# Reading a nanobody interface with an HPt domain

The starting design is a 116-residue nanobody set against a mostly helical face of an HPt domain-containing protein from Neosynechococcus sphagnicola.

Target sequence: MQEPSHQNDPPSENPINWEFLHQLSDGDTEFQMELLDVFVTDTQSNLDLIKTAIAAQDCRGVEQSAHRIKGASGSLGITAMQSVAATLEDQARDQQLTDAIELLSRLEWLLQTVEAAGSLAS

Starting nanobody: QVQLVESGGGLVQPGGRLRLSCAASGFTFSLAYMQWYRQSPGTERELVAAINAAGDFTDYGDSVKGRFTISRDNAKTTVYLEMNSLKPEDTATYYCSASVIFTEYWGRGTQVTVSS

A model of the two together, with the target as the first chain:
């Protein structure tokens, strides 16, 4: 289930800013993996909430969960997810859910990419 | 305890400039995704500017692009909003926000009034 943005996805593109995480963790790989694990777990929970909120036409629910993903992504330097979550949040705030399924699918794909990248680094 | 303290607001004429500061304490600032929001009476708050924890990505609301600049100083645990070419429409309470992974903190806000 690939949801290409139809942007250039460079062959070596990595959604994780390893330089930032290494600086943040002072090279502690175990701490890096704990941060990514919390991120993956809690983001998946928020994506499940978004899916439910879209089905219920609950714009506020979509906005709130997208906001949380945006903040966590920005905190960990995961810019691709930060950008998509911000778009979803803005659209939901304007009560526009037309693109919500597409944006959710992009976030799901990006999260799988983050999870895979984290597993390979361990 | 977590604190976010905004300052630098005030009354200014159209075309003027202001610099807002948000001094942060009580959390690991280098993990913080920092944002400025604003809200006028009778409206929903809106994003003004954001800077990610790494400091390498910024975002701005459409109405302020090219006029406002967000920056951060990790040594002073402070985020700034440089506001140029101010318009009456920029009149609002400006709030500082910090996201540390999934935990979010808010300041009490500072008033900016742009009036001729």
């Amino acid at each position: 289930m690939q949801e290409p943005s139809h942007q250039n996805d460079p062959p070596s593109e990595n959604p994780i800013n390893w330089e930032f995480l290494h600086q943040l963790s002072d090279g502690d790989t175990e701490f890096q993996m704990e941060l990514l694990d919390v991120f993956v777990t809690d983001t998946q929970s928020n994506l499940d909430l978004i899916k439910t909120a879209i089905a219920a036409q609950d714009c506020r629910g979509v906005e709130q969960s997208a906001h949380r993903i945006k903040g966590a992504s920005g905190s960990l330097g995961i810019t691709a997810m930060q950008s998509v979550a911000a778009t979803l949040e803005d659209q939901a705030r304007d009560q526009q859910l037309t693109d919500a399924i597409e944006l959710l699918s992009r976030l799901e794909w990006l999260l799988q990419t983050v999870e895979a990248a984290g597993s390979l680094a361990s | 305890q977590v604190q976010l303290v905004e300052s630098g607001g005030g009354l200014v004429q159209p075309g003027g400039r202001l610099r807002l500061s948000c001094a942060a304490s009580g959390f690991t600032f280098s993990l913080a995704y920092m944002q400025w929001y604003r809200q006028s009476p009778g409206t929903e708050r809106e994003l003004v500017a954001a800077i990610n924890a790494a400091g390498d990505f910024t975002d701005y609301g459409d109405s302020v692009k090219g006029r406002f600049t967000i920056s951060r100083d990790n040594a002073k645990t402070t985020v700034y909003l440089e506001m140029n070419s101010l318009k009456p429409e920029d009149t609002a309470t400006y709030y500082c926000s910090a996201s540390v992974i999934f935990t979010e903190y808010w300041g009490r806000g500072t008033q900016v009034t742009v009036s001729s």

Residues are numbered sequentially along each chain, not by an antibody scheme. The structures and binding effects described here are a model's plausible estimates, and none has been measured.

In CDR1, the binder's L31 rests on target L24, and Y33 covers target K70, G71 and G74. In CDR2, A53 makes a backbone hydrogen bond with target G74, A54 meets target F20, and F57 lies against target Q82. In CDR3, the backbone of I101 hydrogen-bonds to target A72 and S75, F102 sits among target F39, D42, T43, R68 and A72, and E104 hydrogen-bonds to target H67.

All mutations are in the binder. Each design is built on and compared with the reference, meaning the best design so far, initially the starting one.

## Design 1

Q: What does I101G do in CDR3?

A: It is predicted to impair binding. Glycine keeps the backbone hydrogen bond to target S75 but loses the one to A72. The binder shifts, pulling Y33 off target K70 and G71 and bringing D59 near the like-charged target E89. The isoleucine side chain may help hold the loop in place.

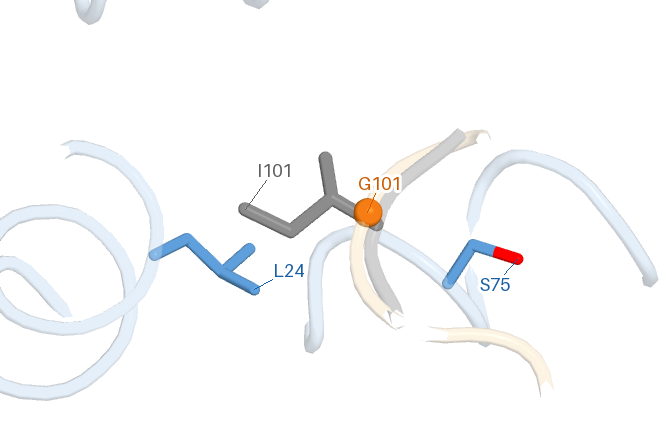
I101G near target L24 and S75, with the old binder laid onto the new pose, the old side chain gray, the new orange and target residues blue. In every panel, a dashed line is a polar contact in that particular model; the discussion ignores those that don't recur across predictions.

## Design 2

Q: How does I101T compare?

A: Predicted binding is greatly reduced, and no reliable pose emerges. Threonine branches like isoleucine but is smaller and polar, which may suit the surroundings of target A72 and S75 poorly.

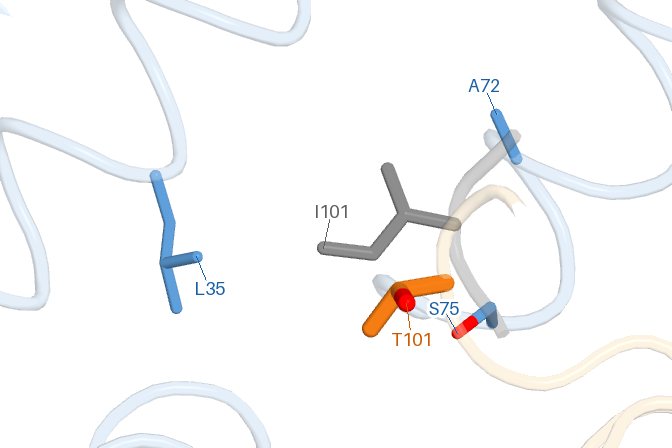
I101T beside target L35, A72 and S75.

## Design 3

Q: What about an aromatic ring, I101Y?

A: This design is expected to be a much weaker binder, and its placement is uncertain. Tyrosine may be too bulky where the backbone approaches target A72 and S75 so closely.

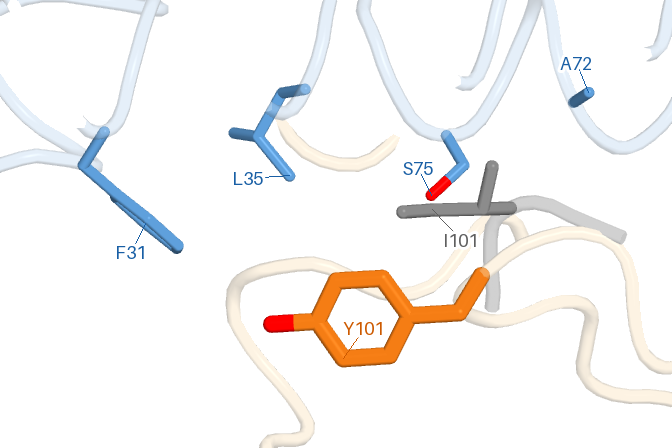
I101Y laid onto the earlier design's pose, with target F31, L35, A72 and S75.

## Design 4

Q: What follows from S30P in CDR1?

A: The mutation is predicted to be beneficial, and this design becomes the reference. Serine and proline alike only graze target F20 and L24, so contacts do not explain the gain. Proline may steady the loop by restricting its backbone.

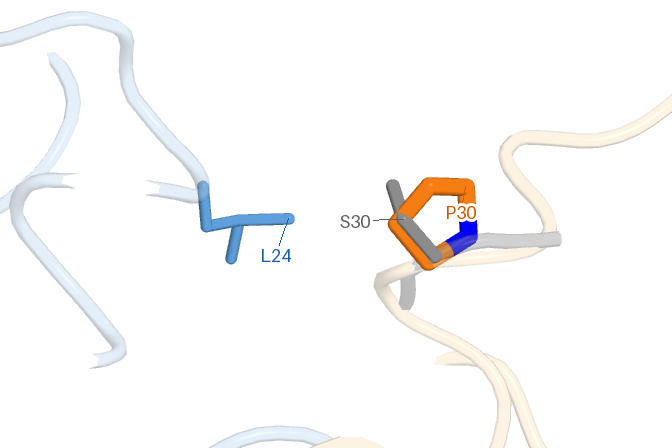
S30P near target L24.

## Design 5

Q: How do A54P and F57W affect CDR2?

A: Together they are predicted to improve binding, and both join S30P in the reference. Proline keeps the contact with target F20 and adds G77. Tryptophan still lies on target T79 and Q82, and its ring NH allows a hydrogen bond to S83 that phenylalanine cannot make. Binder Y33 loses touch with target Q82. Either mutation could supply the gain.

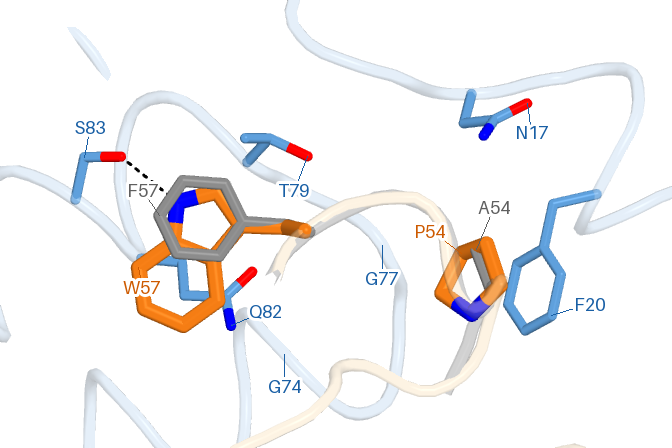
A54P and F57W with target F20, G77, T79, Q82 and S83.

## Design 6

Q: What happens with P30F and E104R?

A: The pair is predicted to be strongly deleterious, leaving no dependable pose. It removes the helpful proline and reverses the charge of the residue that hydrogen-bonds to target H67. Their separate costs are unknown.

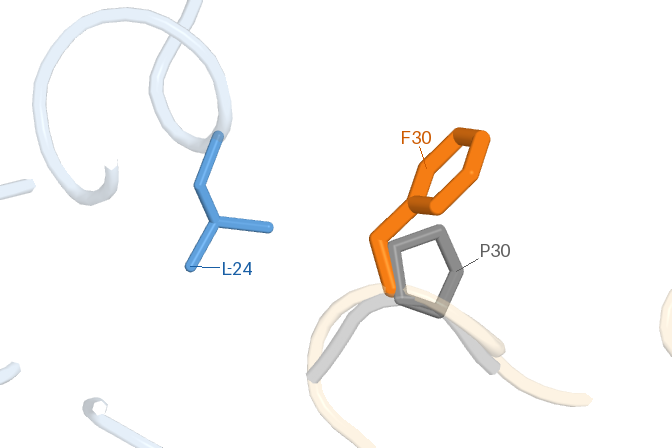
P30F near target L24.

## Design 7

Q: What do L31I and F102R do?

A: The design is predicted to bind worse. Isoleucine keeps leucine's contacts and adds packing on target L35, S75 and L76. Arginine, however, touches only target V38 and D42, giving up F39, T43, R68 and A72, and binder I101 loses its backbone bond to target A72. A positive charge near target R68 may be unfavorable, though neither mutation is tested alone.

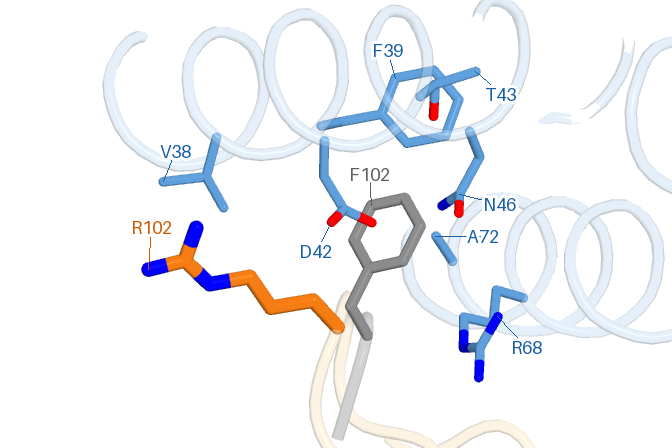
F102R with target V38, F39, D42, T43, R68 and A72.

## Design 8

Q: How does the smaller side chain of F102V fare?

A: Predicted binding is essentially unchanged, and the reference stays. Of the ring's contacts, valine retains only target D42, and the backbone bond from binder I101 to target A72 also goes. These losses evidently cost little here, which suggests that lost packing alone does not explain Design 7.

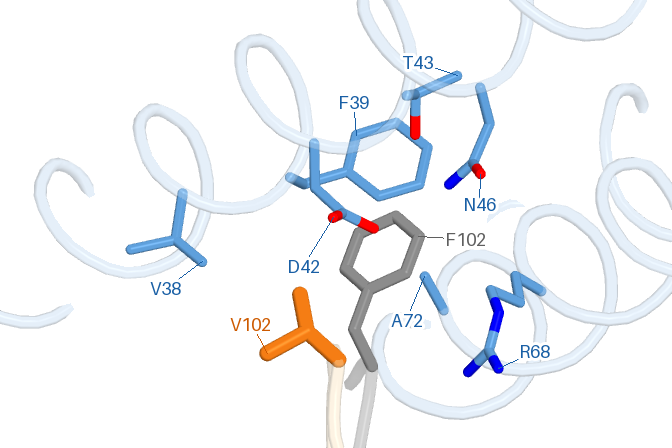
F102V with target F39, D42, T43, R68 and A72.

## Design 9

Q: What comes of L31K and W57R, which add positive charges?

A: Predicted binding is reduced. Lysine stays on target L24 but loses the backbone hydrogen bond to S75. Arginine touches target T79 and S83, without tryptophan's Q82 packing or S83 hydrogen bond. New hydrogen bonds from binder Y37 to target K70 and binder D59 to target Q82 do not compensate. One or both positions may prefer an uncharged side chain.

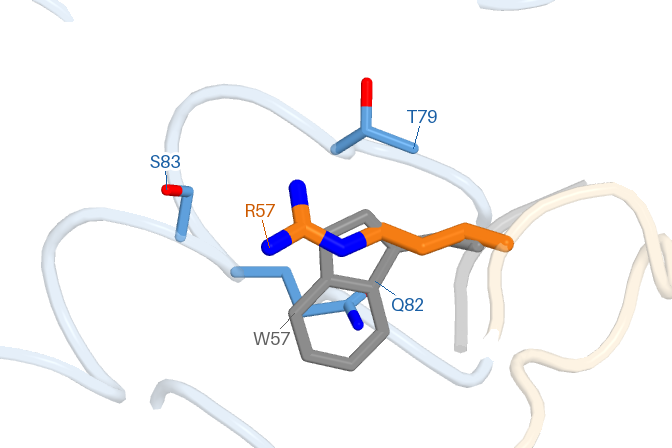
W57R beside target T79, Q82 and S83.

## Design 10

Q: What is the effect of Y33R and S99R?

A: They are predicted to impair binding severely, and the model cannot place the binder with confidence. The original residues both lie over target G71. Long, positive side chains might crowd this stretch of helix or be repelled by target K70.

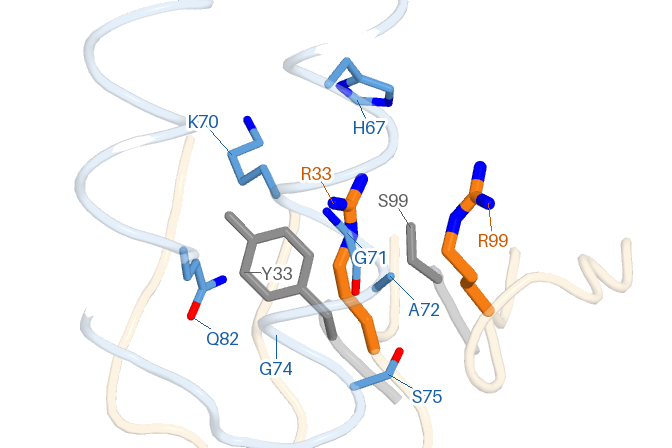
Y33R and S99R with target H67, K70, G71, G74 and S75.

## Design 11

Q: How do V100K and I101Y work together?

A: A much weaker binder is expected, with no trustworthy pose. V100 only brushes target S75, whereas I101 hydrogen-bonds to it and to A72. Tyrosine alone has a similar effect in Design 3, so little can be learned about the lysine.

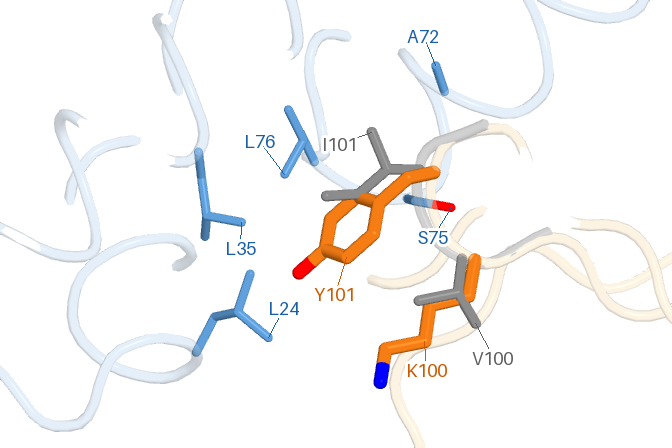
V100K and I101Y with target L24, L35, A72, S75 and L76.

## Design 12

Q: What do T28D and L31P do to CDR1?

A: The design is predicted to bind far worse. Aspartate loses threonine's glancing contact with target L24, while proline keeps leucine's L24 packing and backbone bond to S75. Binder N52 and W57 even gain contacts, with target Q82 and A86 respectively. Contacts do not account for so large a drop, though consecutive prolines might strain the loop.

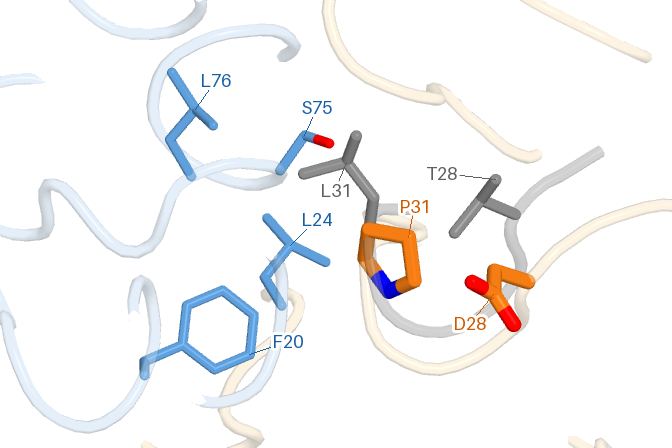
T28D and L31P with target F20, L24, S75 and L76.

## Design 13

Q: What about A53V and P54T in CDR2?

A: Predicted binding is sharply reduced, and the pose is unreliable. In the reference, both positions rest on target F20, and A53 bonds backbone to backbone with target G74. Branched side chains may not fit so tight a turn, but the mutations cannot be judged separately.

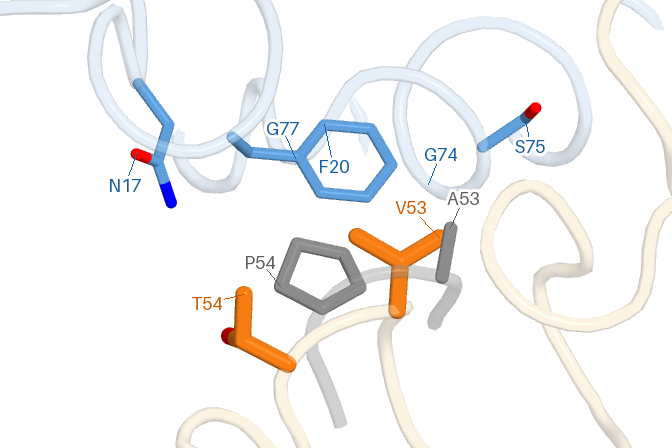
A53V and P54T with target F20, G74, S75 and G77.

## Design 14

Q: What does I101G do in the current reference?

A: It is again predicted to be deleterious. This time the backbone bonds to target A72 and S75 survive, and only the packing of binder Y33 on target S75 is lost. The side chain therefore seems to matter beyond those bonds, perhaps by filling space or limiting loop motion.

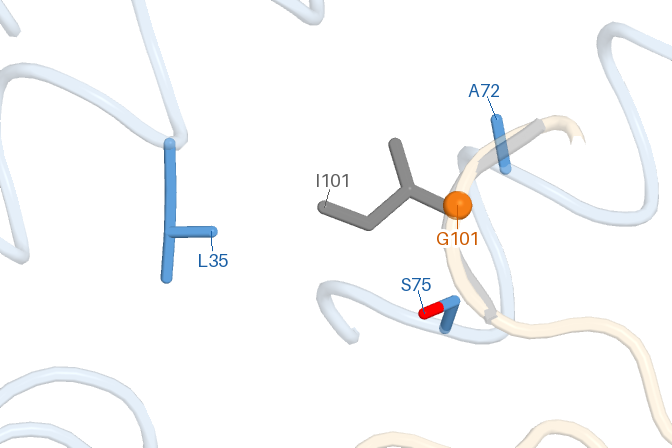
I101G beside target L35, A72 and S75.

## Design 15

Q: How do Y33H and D56A fare?

A: The pair is predicted to be about neutral and is not kept. Histidine stays over target G71 and G74 and leaves K70 and S75. It gains a hydrogen bond to target Q82, as does binder N52, possibly offsetting the lost packing. Alanine drops aspartate's faint contact with target N17 and T79.

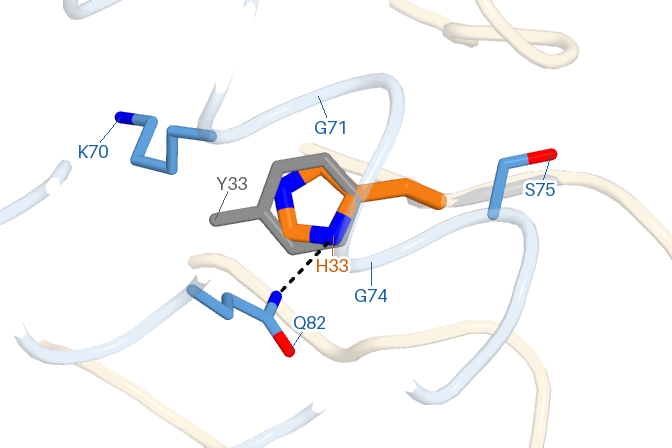
Y33H with target K70, G71, G74, S75 and Q82.

## Design 16

Q: What results from P54V and F102W?

A: This design is predicted to bind much worse. Valine keeps target F20 but loses G77, and nearby binder W57 loses its hydrogen bond to target S83. The new tryptophan preserves phenylalanine's packing and adds a hydrogen bond to target D42. That points tentatively to the loss of proline, although the larger ring could also carry a cost.

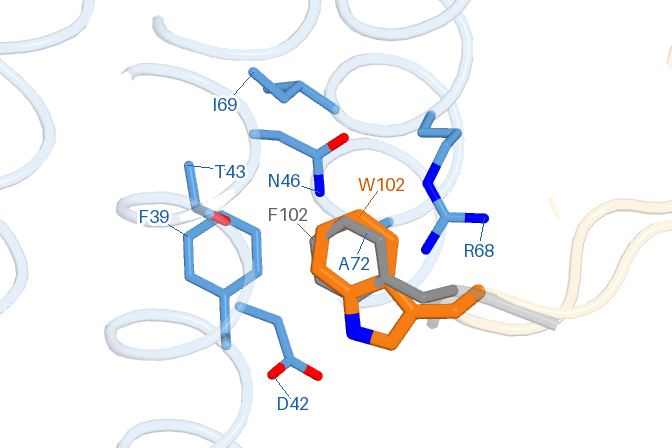
F102W with target F39, D42, T43, R68 and A72.

## Design 17

Q: What does S99W do on its own?

A: It is predicted to impair binding. Serine touches only target G71, while tryptophan also reaches H67 and R68. Meanwhile, binder I101 loses its backbone bond to target A72, Y33 leaves target S75, and F102 trades target T43 for V38. The large ring appears to unsettle its neighbors.

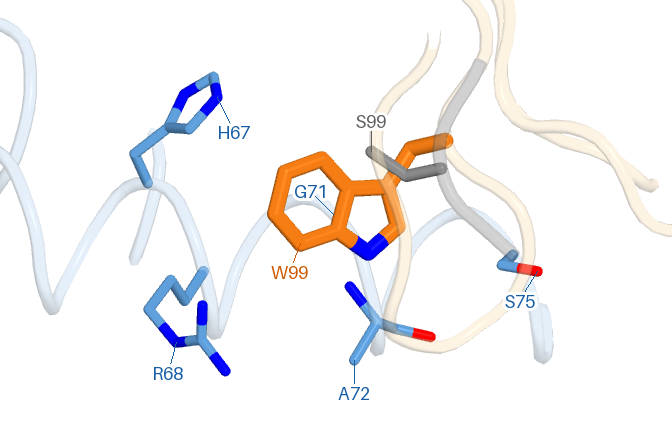
S99W with target H67, R68, G71, A72 and S75.

## Design 18

Q: What does the added hydroxyl of F102Y do?

A: Predicted binding is about the same, so phenylalanine stays. Tyrosine retains target D42, T43, R68 and A72, exchanges F39 for I69, and hydrogen-bonds to T43. The new bond may only repay the cost of taking the hydroxyl out of water.

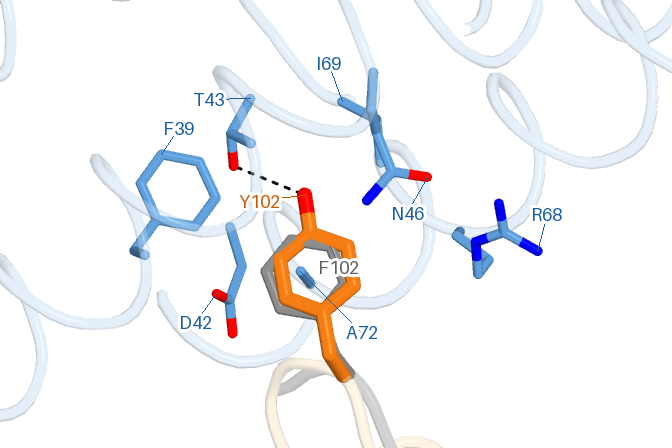
F102Y with target F39, D42, T43, R68, I69 and A72.

## Design 19

Q: What is the effect of Y33M and I101L?

A: The design is expected to be a stronger binder and becomes the reference. Leucine keeps the backbone bonds to target A72 and S75 and adds packing on the nonpolar V38 and L76. Methionine stays on target K70 and G74 but releases G71 and S75. Binder L31 now reaches target L35, and N52 packs against and hydrogen-bonds to target Q82. Leucine's shape plausibly fits better, but the gain belongs to the pair.

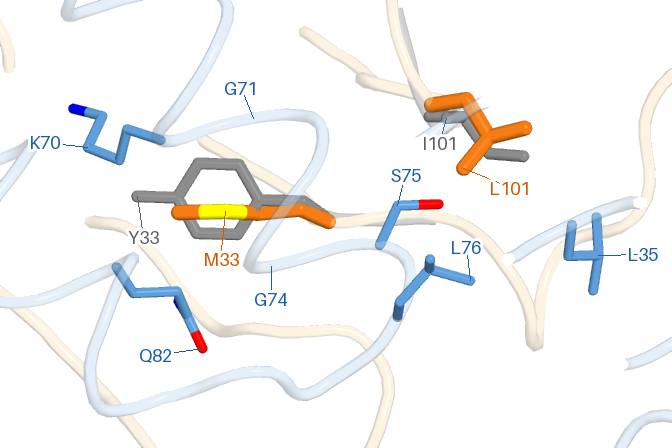
Y33M and I101L with target L35, K70, G74, S75, L76 and Q82.

## The best design

Design 19 is the best overall, carrying S30P, Y33M, A54P, F57W and I101L. It is predicted to bind far better than the starting nanobody. Its confidently modelled interface also includes a salt bridge from framework E44 to target R60, while binder D59 sits near the like-charged target D90.

Its sequence: QVQLVESGGGLVQPGGRLRLSCAASGFTFPLAMMQWYRQSPGTERELVAAINAPGDWTDYGDSVKGRFTISRDNAKTTVYLEMNSLKPEDTATYYCSASVLFTEYWGRGTQVTVSS

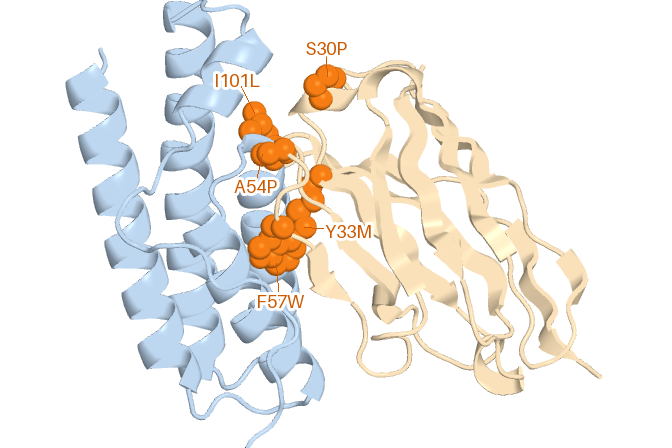
The whole final complex, with the target pale blue, the binder pale orange and the side chains that differ from the start as orange spheres.

## What this target wants

The predictions favor a close fit along the target helix from K70 to S75, with backbone hydrogen bonds from binder positions 31, 53 and 101. Position 101 is especially sensitive. It favors a medium-sized nonpolar side chain, isoleucine or, alongside M33, leucine reaching target V38 and L76. Glycine, threonine and tyrosine are all predicted to bind worse there.

Around this core, the favored designs have proline at binder position 30, leucine at 31 against target L24 and L35, and small residues at 53 and 99. Proline at 54 and tryptophan at 57 are favored as a pair, covering target F20, G77 and the helix from T79 to A86. Position 33 accepts tyrosine, or methionine or histidine in the combinations tried. Position 102 makes broad contact yet tolerates valine or tyrosine in place of phenylalanine.

The predictions argue against bulk at binder positions 99 and 101, and against combinations that replace either introduced proline or pair T28D with L31P. Every design adding lysine or arginine is also predicted to bind worse, though each carries another mutation. Extra contacts alone are a poor guide, since several designs gain them with no predicted benefit.